The target is a plasmid stabilization protein from unclassified Bacteroidota.

Target sequence: MRIILRIKAQKSISDIAEYIENNGFPGTALSFIARIEKFTESLVIFPNKYPICRQQKFTKRSYRCAVFESDYIFVFKAVNNQLIIYNIIHSKRLK

Starting antibody Fv, numbered sequentially along each chain: VH: QVQLLESGAVLARPGTSVKISCKASGFTSTNNALHWVKQRPGQGLEWIGGNNLNSGFTMYDPKFQGRVTITADTSTSTVFMELSSLRSEDTAVYYCARENTSYFDYWGQGTLVTVSS VL: DIQMTQSPSSLSASVGDRVTITCKASQDIYKFVSWYQQKPEKAPKSLIYYADNLADGVPSRFSGSGSGTDYTLTISSLQPEDFATYYCLQFFNYPHTFGGGTKVEIK

Computed backbone of the complex, before any changes:
């Protein structure tokens, strides 16, 4: 299954890593990117085990939501042998 | 030059608290995270937690979360570790260490905490 | 928690020997491993960071290698000052965890 990171997801990863580097621990910012890669690989194995997102704008398109490290939500869809990650959102920002 | 200076040895009784310090000096810009590492006599190293001196961000190993408090005074570049409800297994040397991205590049001399009954 | 299984726990060696110490992580740690040397009653000293980078001032006889879950510290020709205890540390995720240590002793 091919992995596709949409532009919004790429920017979210970059923004979160920059925030961690500036406000957390620098080593955490680097390892965050690697942990995202690891989690993304796990999504490919069984994408349908994750629920459809509850938010209406995502439900209409059958996006799934996976919780990562308690604080982040991957918004994604598996279609046409592709895993498409639309965004990664901090759970406090998700309504 | 770059130094991490820890406070002196402590002799404490069970059930009390101890607060030890680590003062950073000679550091340049970006490495503002100090961590605490425990070593019991004859035993290995164990990470306790850390603090970002600029942001105040603090993280702990869950094993220590309920009894350890890490704080900082940014005006003096000093990080503190307070350990409460002391037990005999808390007898250890406590090191502070500076994070350089993916490793600890500078270490304090260690603070011996002895808990005696 | 990520477990770091370090082996051997101790070894005996002579000056000039090649020494190899391994750490195995319970999951992929993407080279987020560092190695430390500790002599009795002294603070640890950094040797290797990010699996294979030599820390400042560390002799070139020390090297690190590995990927995935398996990482190695090598001393190409053991010197008298290298008799110490060695630790690996994973820096991939919290809590950060050390290996159990490897004591290198004179044969």
């Amino acid at each position: 299954m091919r992995i596709i990171l949409r532009i919004k997801a790429q920017k979210s990863i970059s923004d979160i890593a920059e925030y961690i580097e500036n406000n957390g621990f620098p080593g955490t910012a680097l390892s965050f990117i690697a942990r995202i890669e690891k989690f993304t690989e796990s999504l490919v194995i069984f994408p349908n085990k994750y629920p459809i997102c509850r938010q209406q704008k995502f439900t209409k398109r059958s996006y799934r939501c996976a919780v990562f490290e308690s604080d982040y939500i991957f918004v994604f869809k598996a279609v046409n042998n592709q895993l498409i990650i639309y965004n990664i959102i901090h759970s406090k920002r998700l309504k | 030059q770059v130094q991490l200076l820890e406070s002196g040895a402590v002799l404490a009784r069970p059930g009390t608290s101890v607060k030890i310090s680590c003062k950073a000096s000679g550091f340049t810009s970006t490495n503002n995270a100090l961590h605490w590492v425990k070593q019991r006599p004859g035993q290995g190293l164990e990470w306790i937690g850390g603090n970002n001196l600029n942001s105040g961000f603090t993280m702990y190993d869950p094993k220590f979360q309920g009894r350890v408090t890490i704080t900082a005074d940014t005006s003096t570049s000093t990080v503190f570790m307070e350990l409460s409800s002391l037990r005999s297994e808390d007898t250890a040397v406590y090191y502070c260490a500076r994070e350089n991205t993916s490793y600890f590049d500078y270490w304090g001399q260690g603070t011996l905490v002895t808990v005696s009954s | 928690d990520i477990q770091m299984t370090q082996s051997p726990s101790s070894l005996s060696a002579s000056v000039g020997d090649r020494v190899t110490i391994t750490c195995k992580a319970s999951q992929d740690i993407y080279k987020f491993v560092s190695w430390y040397q500790q002599k009795p009653e002294k603070a640890p000293k950094s040797l290797i960071y990010y699996a294979d980078n030599l820390a400042d001032g560390v002799p070139s006889r020390f090297s690190g290698s590995g990927s995935g879950t398996d990482y190695t510290l090598t001393i190409s020709s053991l010197q008298p000052e290298d008799f110490a205890t060695y630790y690996c540390l994973q820096f991939f995720n919290y809590p950060h965890t050390f290996g159990g240590g490897t004591k290198v002793e004179i044969k």

Nothing here is measured: structures and outcomes alike are computed predictions.

The first mutant has light F to W at position 32 and light F to Y at position 91. It is predicted to bind worse than the starting design, which remains the template. The edits enlarge aromatic side chains in CDR-L1 and CDR-L3, but neither design is placed reliably on the target, so contacts offer no explanation.

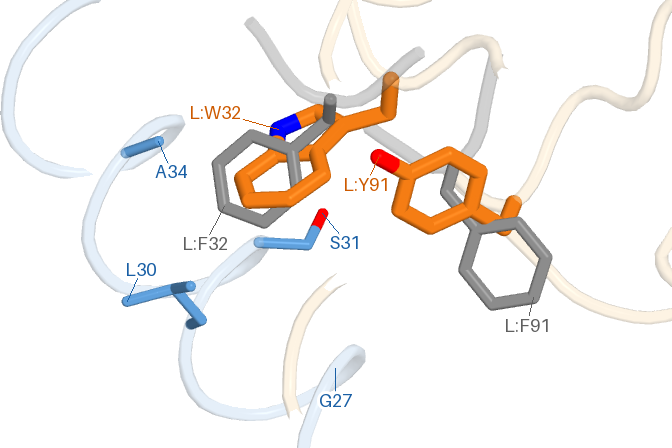
Light F to W at 32 and F to Y at 91 near target G27, L30, S31 and A34, with old side chains gray, new ones orange and target residues blue. Dashes in these pictures mark polar contacts in a single prediction; a bond that most other predictions lack is treated as absent in the text.

Next come heavy S to A at position 55 and heavy F to L at position 57, which together are expected to hurt. CDR-H2 gives up a hydroxyl and an aromatic ring, and the binding geometry stays unresolved.

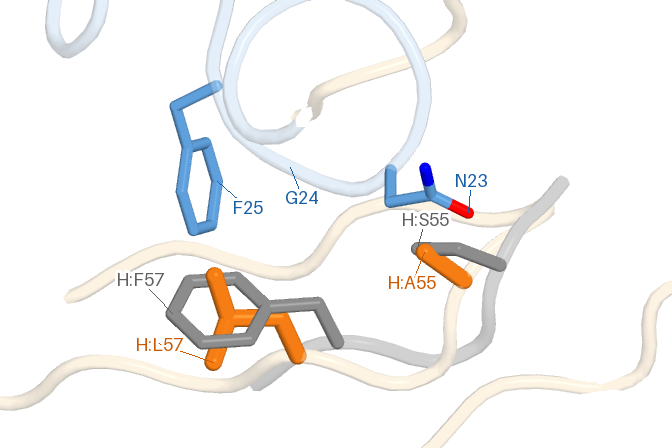
Heavy S to A at 55 and F to L at 57, with target N23, G24 and F25.

Heavy T to V at position 30, paired with light F to L at position 92, leaves predicted binding about the same. With the docking still uncertain, this says little about either position, and neither edit is kept.

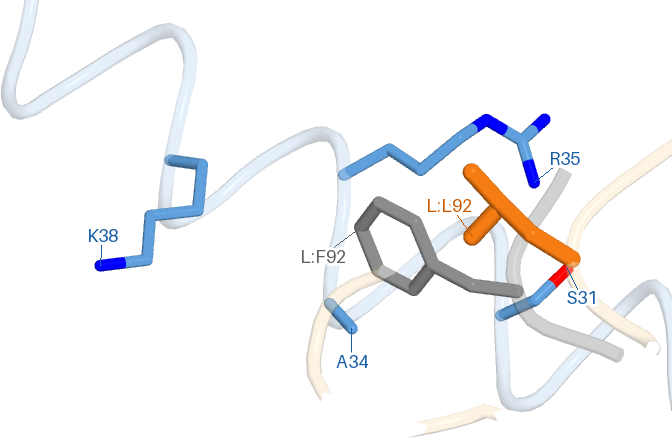
Light F to L at 92, with target S31, A34, R35 and K38.

A mutant combining heavy A to I at position 33, heavy N to Q at position 52 and light N to Y at position 93 is expected to be a weaker binder. All three side chains grow, but there is no trustworthy pose in which to look for crowding.

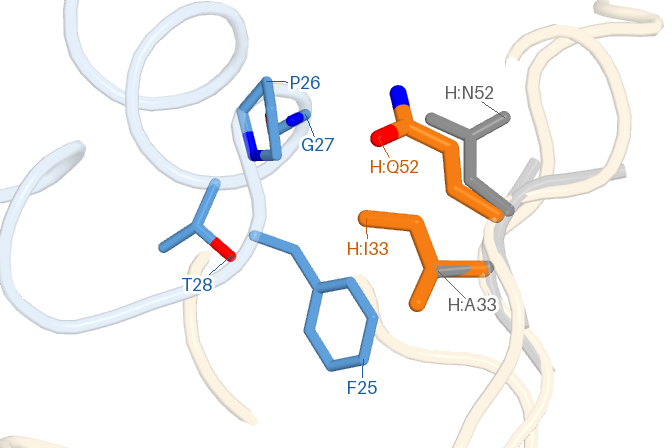
Heavy A to I at 33 and N to Q at 52 near target F25 to T28, with the old binder laid onto the new pose.

Light Y to L at position 30 is predicted to improve binding. The antibody now takes a defined position, with this CDR-L1 leucine against target helix residues A34, R35 and K38. A compact aliphatic group plausibly suits the alanine methyl and the hydrocarbon stems of arginine and lysine. This mutant becomes the template.

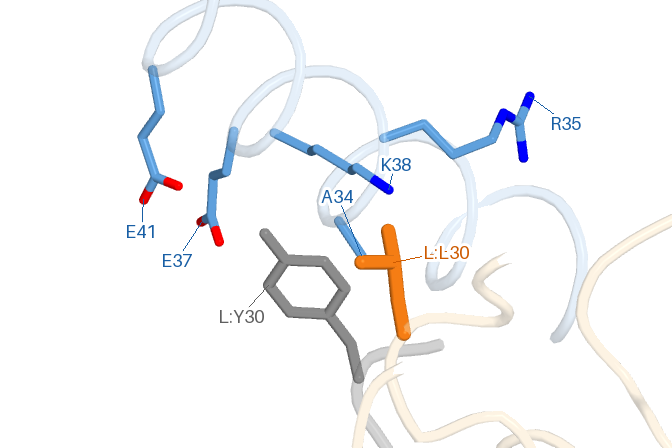
Light Y to L at 30, with target A34, R35, E37, K38 and E41.

With light L to F at position 30, the design is predicted to bind far worse, and its placement becomes uncertain again. Since phenylalanine and tyrosine both leave the pose unsettled, the bulky ring is a likelier obstacle than the hydroxyl. Leucine stays.

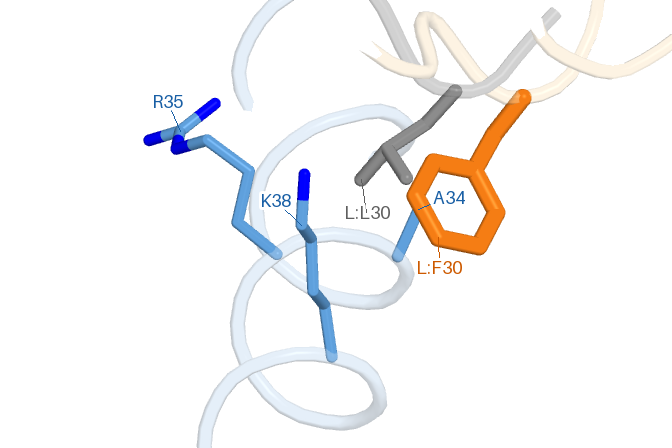
Light L to F at 30, with target A34, R35 and K38.

Heavy L to I at position 34 and light F to L at position 91 are together expected to make little difference. Heavy position 34 has no persistent contact either way, and light position 91 only grazes target G27 before and after. The template is unchanged.

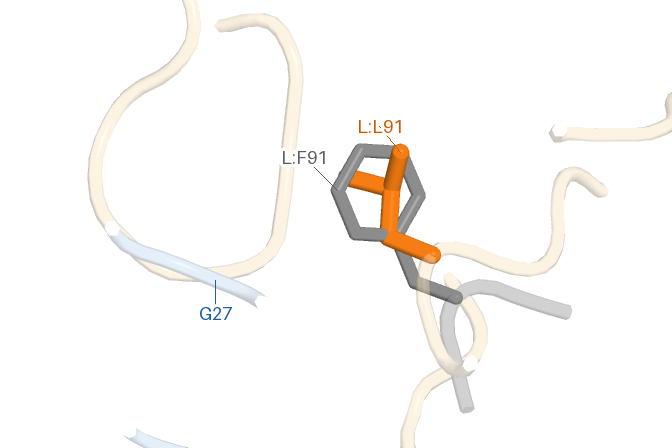
Light F to L at 91, with target G27.

The next mutant carries heavy T to I at position 101 and light Y to F at position 94, and is expected to be a stronger binder. In CDR-H3, heavy I101 rests on target P26 and L30, where threonine only brushed L30. In CDR-L3, light F94 stays against target F25 but gives up the tyrosine's packing and hydrogen bond with T28.

CDR-H2 also adjusts: heavy N52 and S55 gain hydrogen bonds to the target backbone at N22 and N23, respectively, while heavy N52 leaves target F25 and heavy F57 leaves target N23. This comparison cannot separate the edits, and both enter the template.

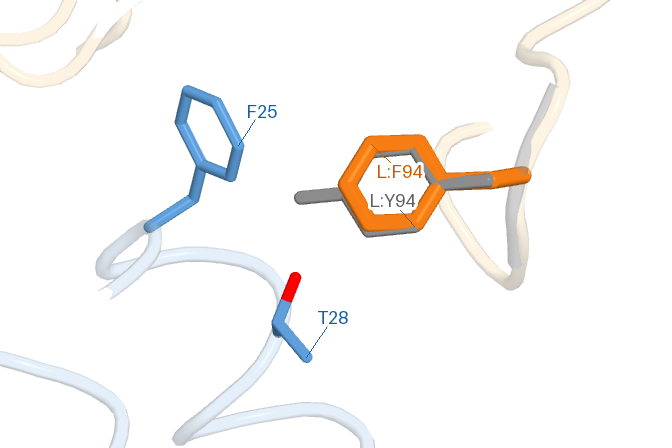
Light Y to F at 94, with target F25 and T28.

Heavy N to D at position 31, light L to S at position 30 and light F to Q at position 32 are jointly predicted to impair binding. Heavy D31 loses faint contacts with target E21, N22 and P26. Light S30 merely skims target A34, and light Q32 keeps target L30 and S31 but loses A34. Polar residues probably cover this helix less well, and new packing by heavy E99, light Y50 and light F92 apparently does not compensate.

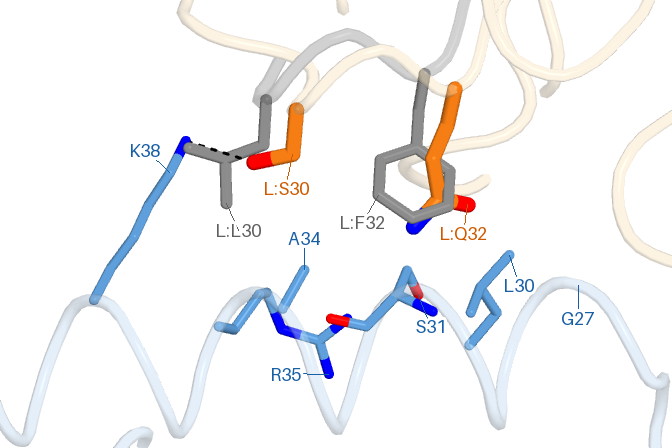
Light L to S at 30 and F to Q at 32, with target L30, S31, A34, R35 and K38.

Heavy I to T at position 101, a reversion, has essentially no predicted effect. Threonine loses target P26 but packs against L30 and makes a backbone-to-backbone hydrogen bond with G27, while heavy E99 picks up target F25. This suggests that light F94 supplied most of the earlier paired gain. The template keeps heavy I101.

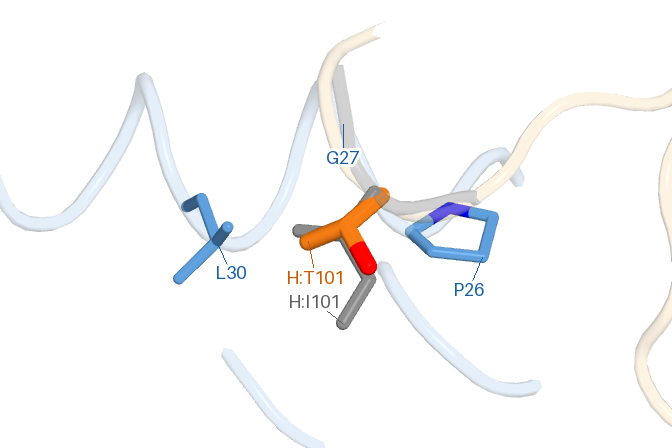
Heavy I to T at 101, with target P26, G27 and L30.

Heavy F to I at position 57 is expected to hurt. The ring lies over target G24 and F25, whereas isoleucine meets N23 instead, and heavy N52 loses its hydrogen bond to target N22. A flat ring may fit this glycine-containing loop better than a branched side chain.

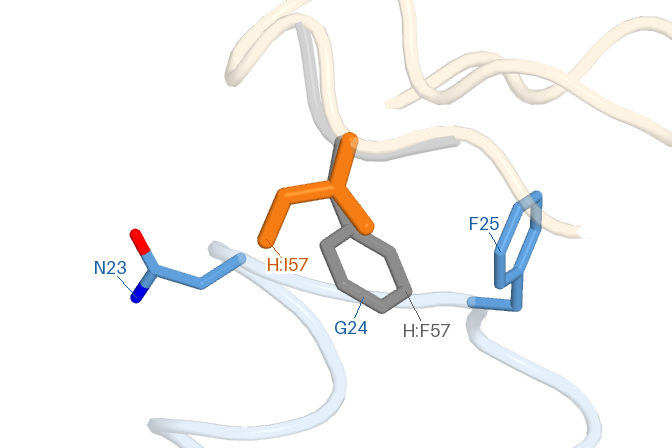
Heavy F to I at 57, with target N23, G24 and F25.

A mutant with heavy F to L at position 57, light F to I at position 32 and light F to Y at position 94 is predicted to bind worse. Heavy L57 retains target G24 and F25, though the bond from heavy N52 to target N22 again disappears. Light I32 no longer reaches target A34, light Y50 gains target L30, and light Y94 trades packing on target F25 for a hydrogen bond to T28. No single edit can be blamed, and the template keeps all three phenylalanines.

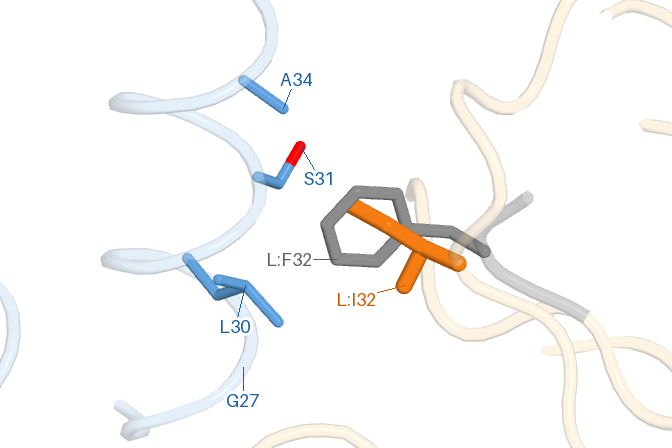
Light F to I at 32, with target G27, L30, S31 and A34.

Heavy E to N at position 99 is expected to help. The CDR-H3 glutamate hydrogen bonds to the backbone of target G27; asparagine bonds to the backbone of P26 and packs against that proline. A shorter, neutral side chain may be easier to bury beside this uncharged stretch of loop.

Elsewhere, heavy N52 exchanges its bond to target N22 for packing on F25, and heavy I101 leaves target L30. Target R35 gains a hydrogen bond from the light F92 backbone and packing from light N93. The edit is carried forward.

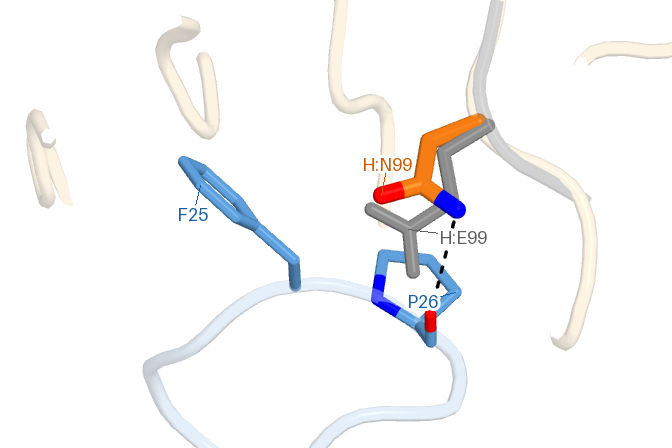
Heavy E to N at 99 near target F25 and P26, with the old binder laid onto the new pose.

Light L to A at position 30, light F to L at position 91 and light H to Y at position 96 give a mutant predicted to bind better. Light A30 only brushes target A34 and K38, where leucine packed on A34, and light position 91 remains marginal at target S31. Light Y96 just reaches target F25 and T28, whereas histidine had no lasting contact, and light F94 loses a contact it had made with target T28. These faint contacts do not explain the gain or single out an edit. All three join the template.

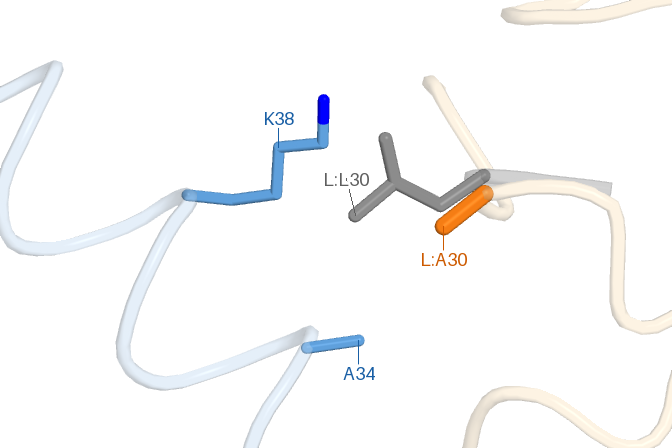
Light L to A at 30, with target A34 and K38.

Light F to Q at position 92 is predicted to impair binding severely. Its backbone still hydrogen bonds to target S31 and R35, and it still packs against R35, but the A34 contact is gone. Heavy F57 gains target N23 without rescuing the result. Nonpolar cover over target A34 seems important, perhaps especially with only alanine at light position 30. The edit is dropped.

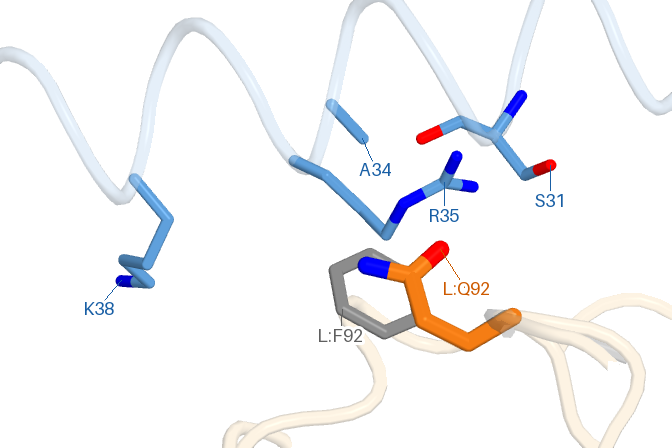
Light F to Q at 92, with target S31, A34, R35 and K38.

The best design differs from the start by heavy N99 and I101 and light A30, L91, F94 and Y96. It is predicted to bind far better than the start, with a confidently modelled interface.

Final sequence: VH: QVQLLESGAVLARPGTSVKISCKASGFTSTNNALHWVKQRPGQGLEWIGGNNLNSGFTMYDPKFQGRVTITADTSTSTVFMELSSLRSEDTAVYYCARNNISYFDYWGQGTLVTVSS VL: DIQMTQSPSSLSASVGDRVTITCKASQDIAKFVSWYQQKPEKAPKSLIYYADNLADGVPSRFSGSGSGTDYTLTISSLQPEDFATYYCLQLFNFPYTFGGGTKVEIK

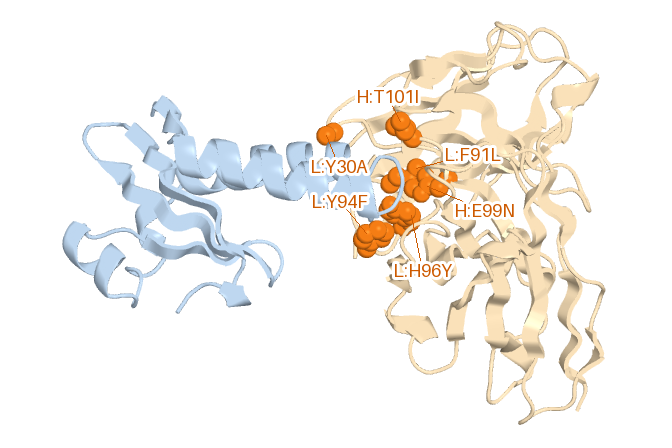
The final complex, with the target pale blue, the binder pale orange and side chains that differ from the start as orange spheres.

The predictions favor nonpolar cover over both a target loop and its neighboring helix. On the loop, aromatic heavy F57 lies over target G24 and F25, while heavy H35, heavy M59 and light F94 also surround F25. Heavy A33 and a neutral heavy N99 meet target P26, and the small polar heavy N52 and S55 hydrogen bond to the target backbone at G24 and N23.

On the helix, they favor phenylalanine at light positions 32 and 92, both reaching target A34, and a nonaromatic, nonpolar residue such as alanine or leucine at light position 30. Light D28 forms a salt bridge with target K38 and light N93 hydrogen bonds to target E69, though neither is tested alone. Heavy position 101 accepts threonine or isoleucine.

The predictions argue most strongly against an aromatic ring at light position 30 and glutamine at light position 92. They also disfavor isoleucine at heavy position 57, glutamate at heavy position 99 and, less directly, tyrosine at light position 94.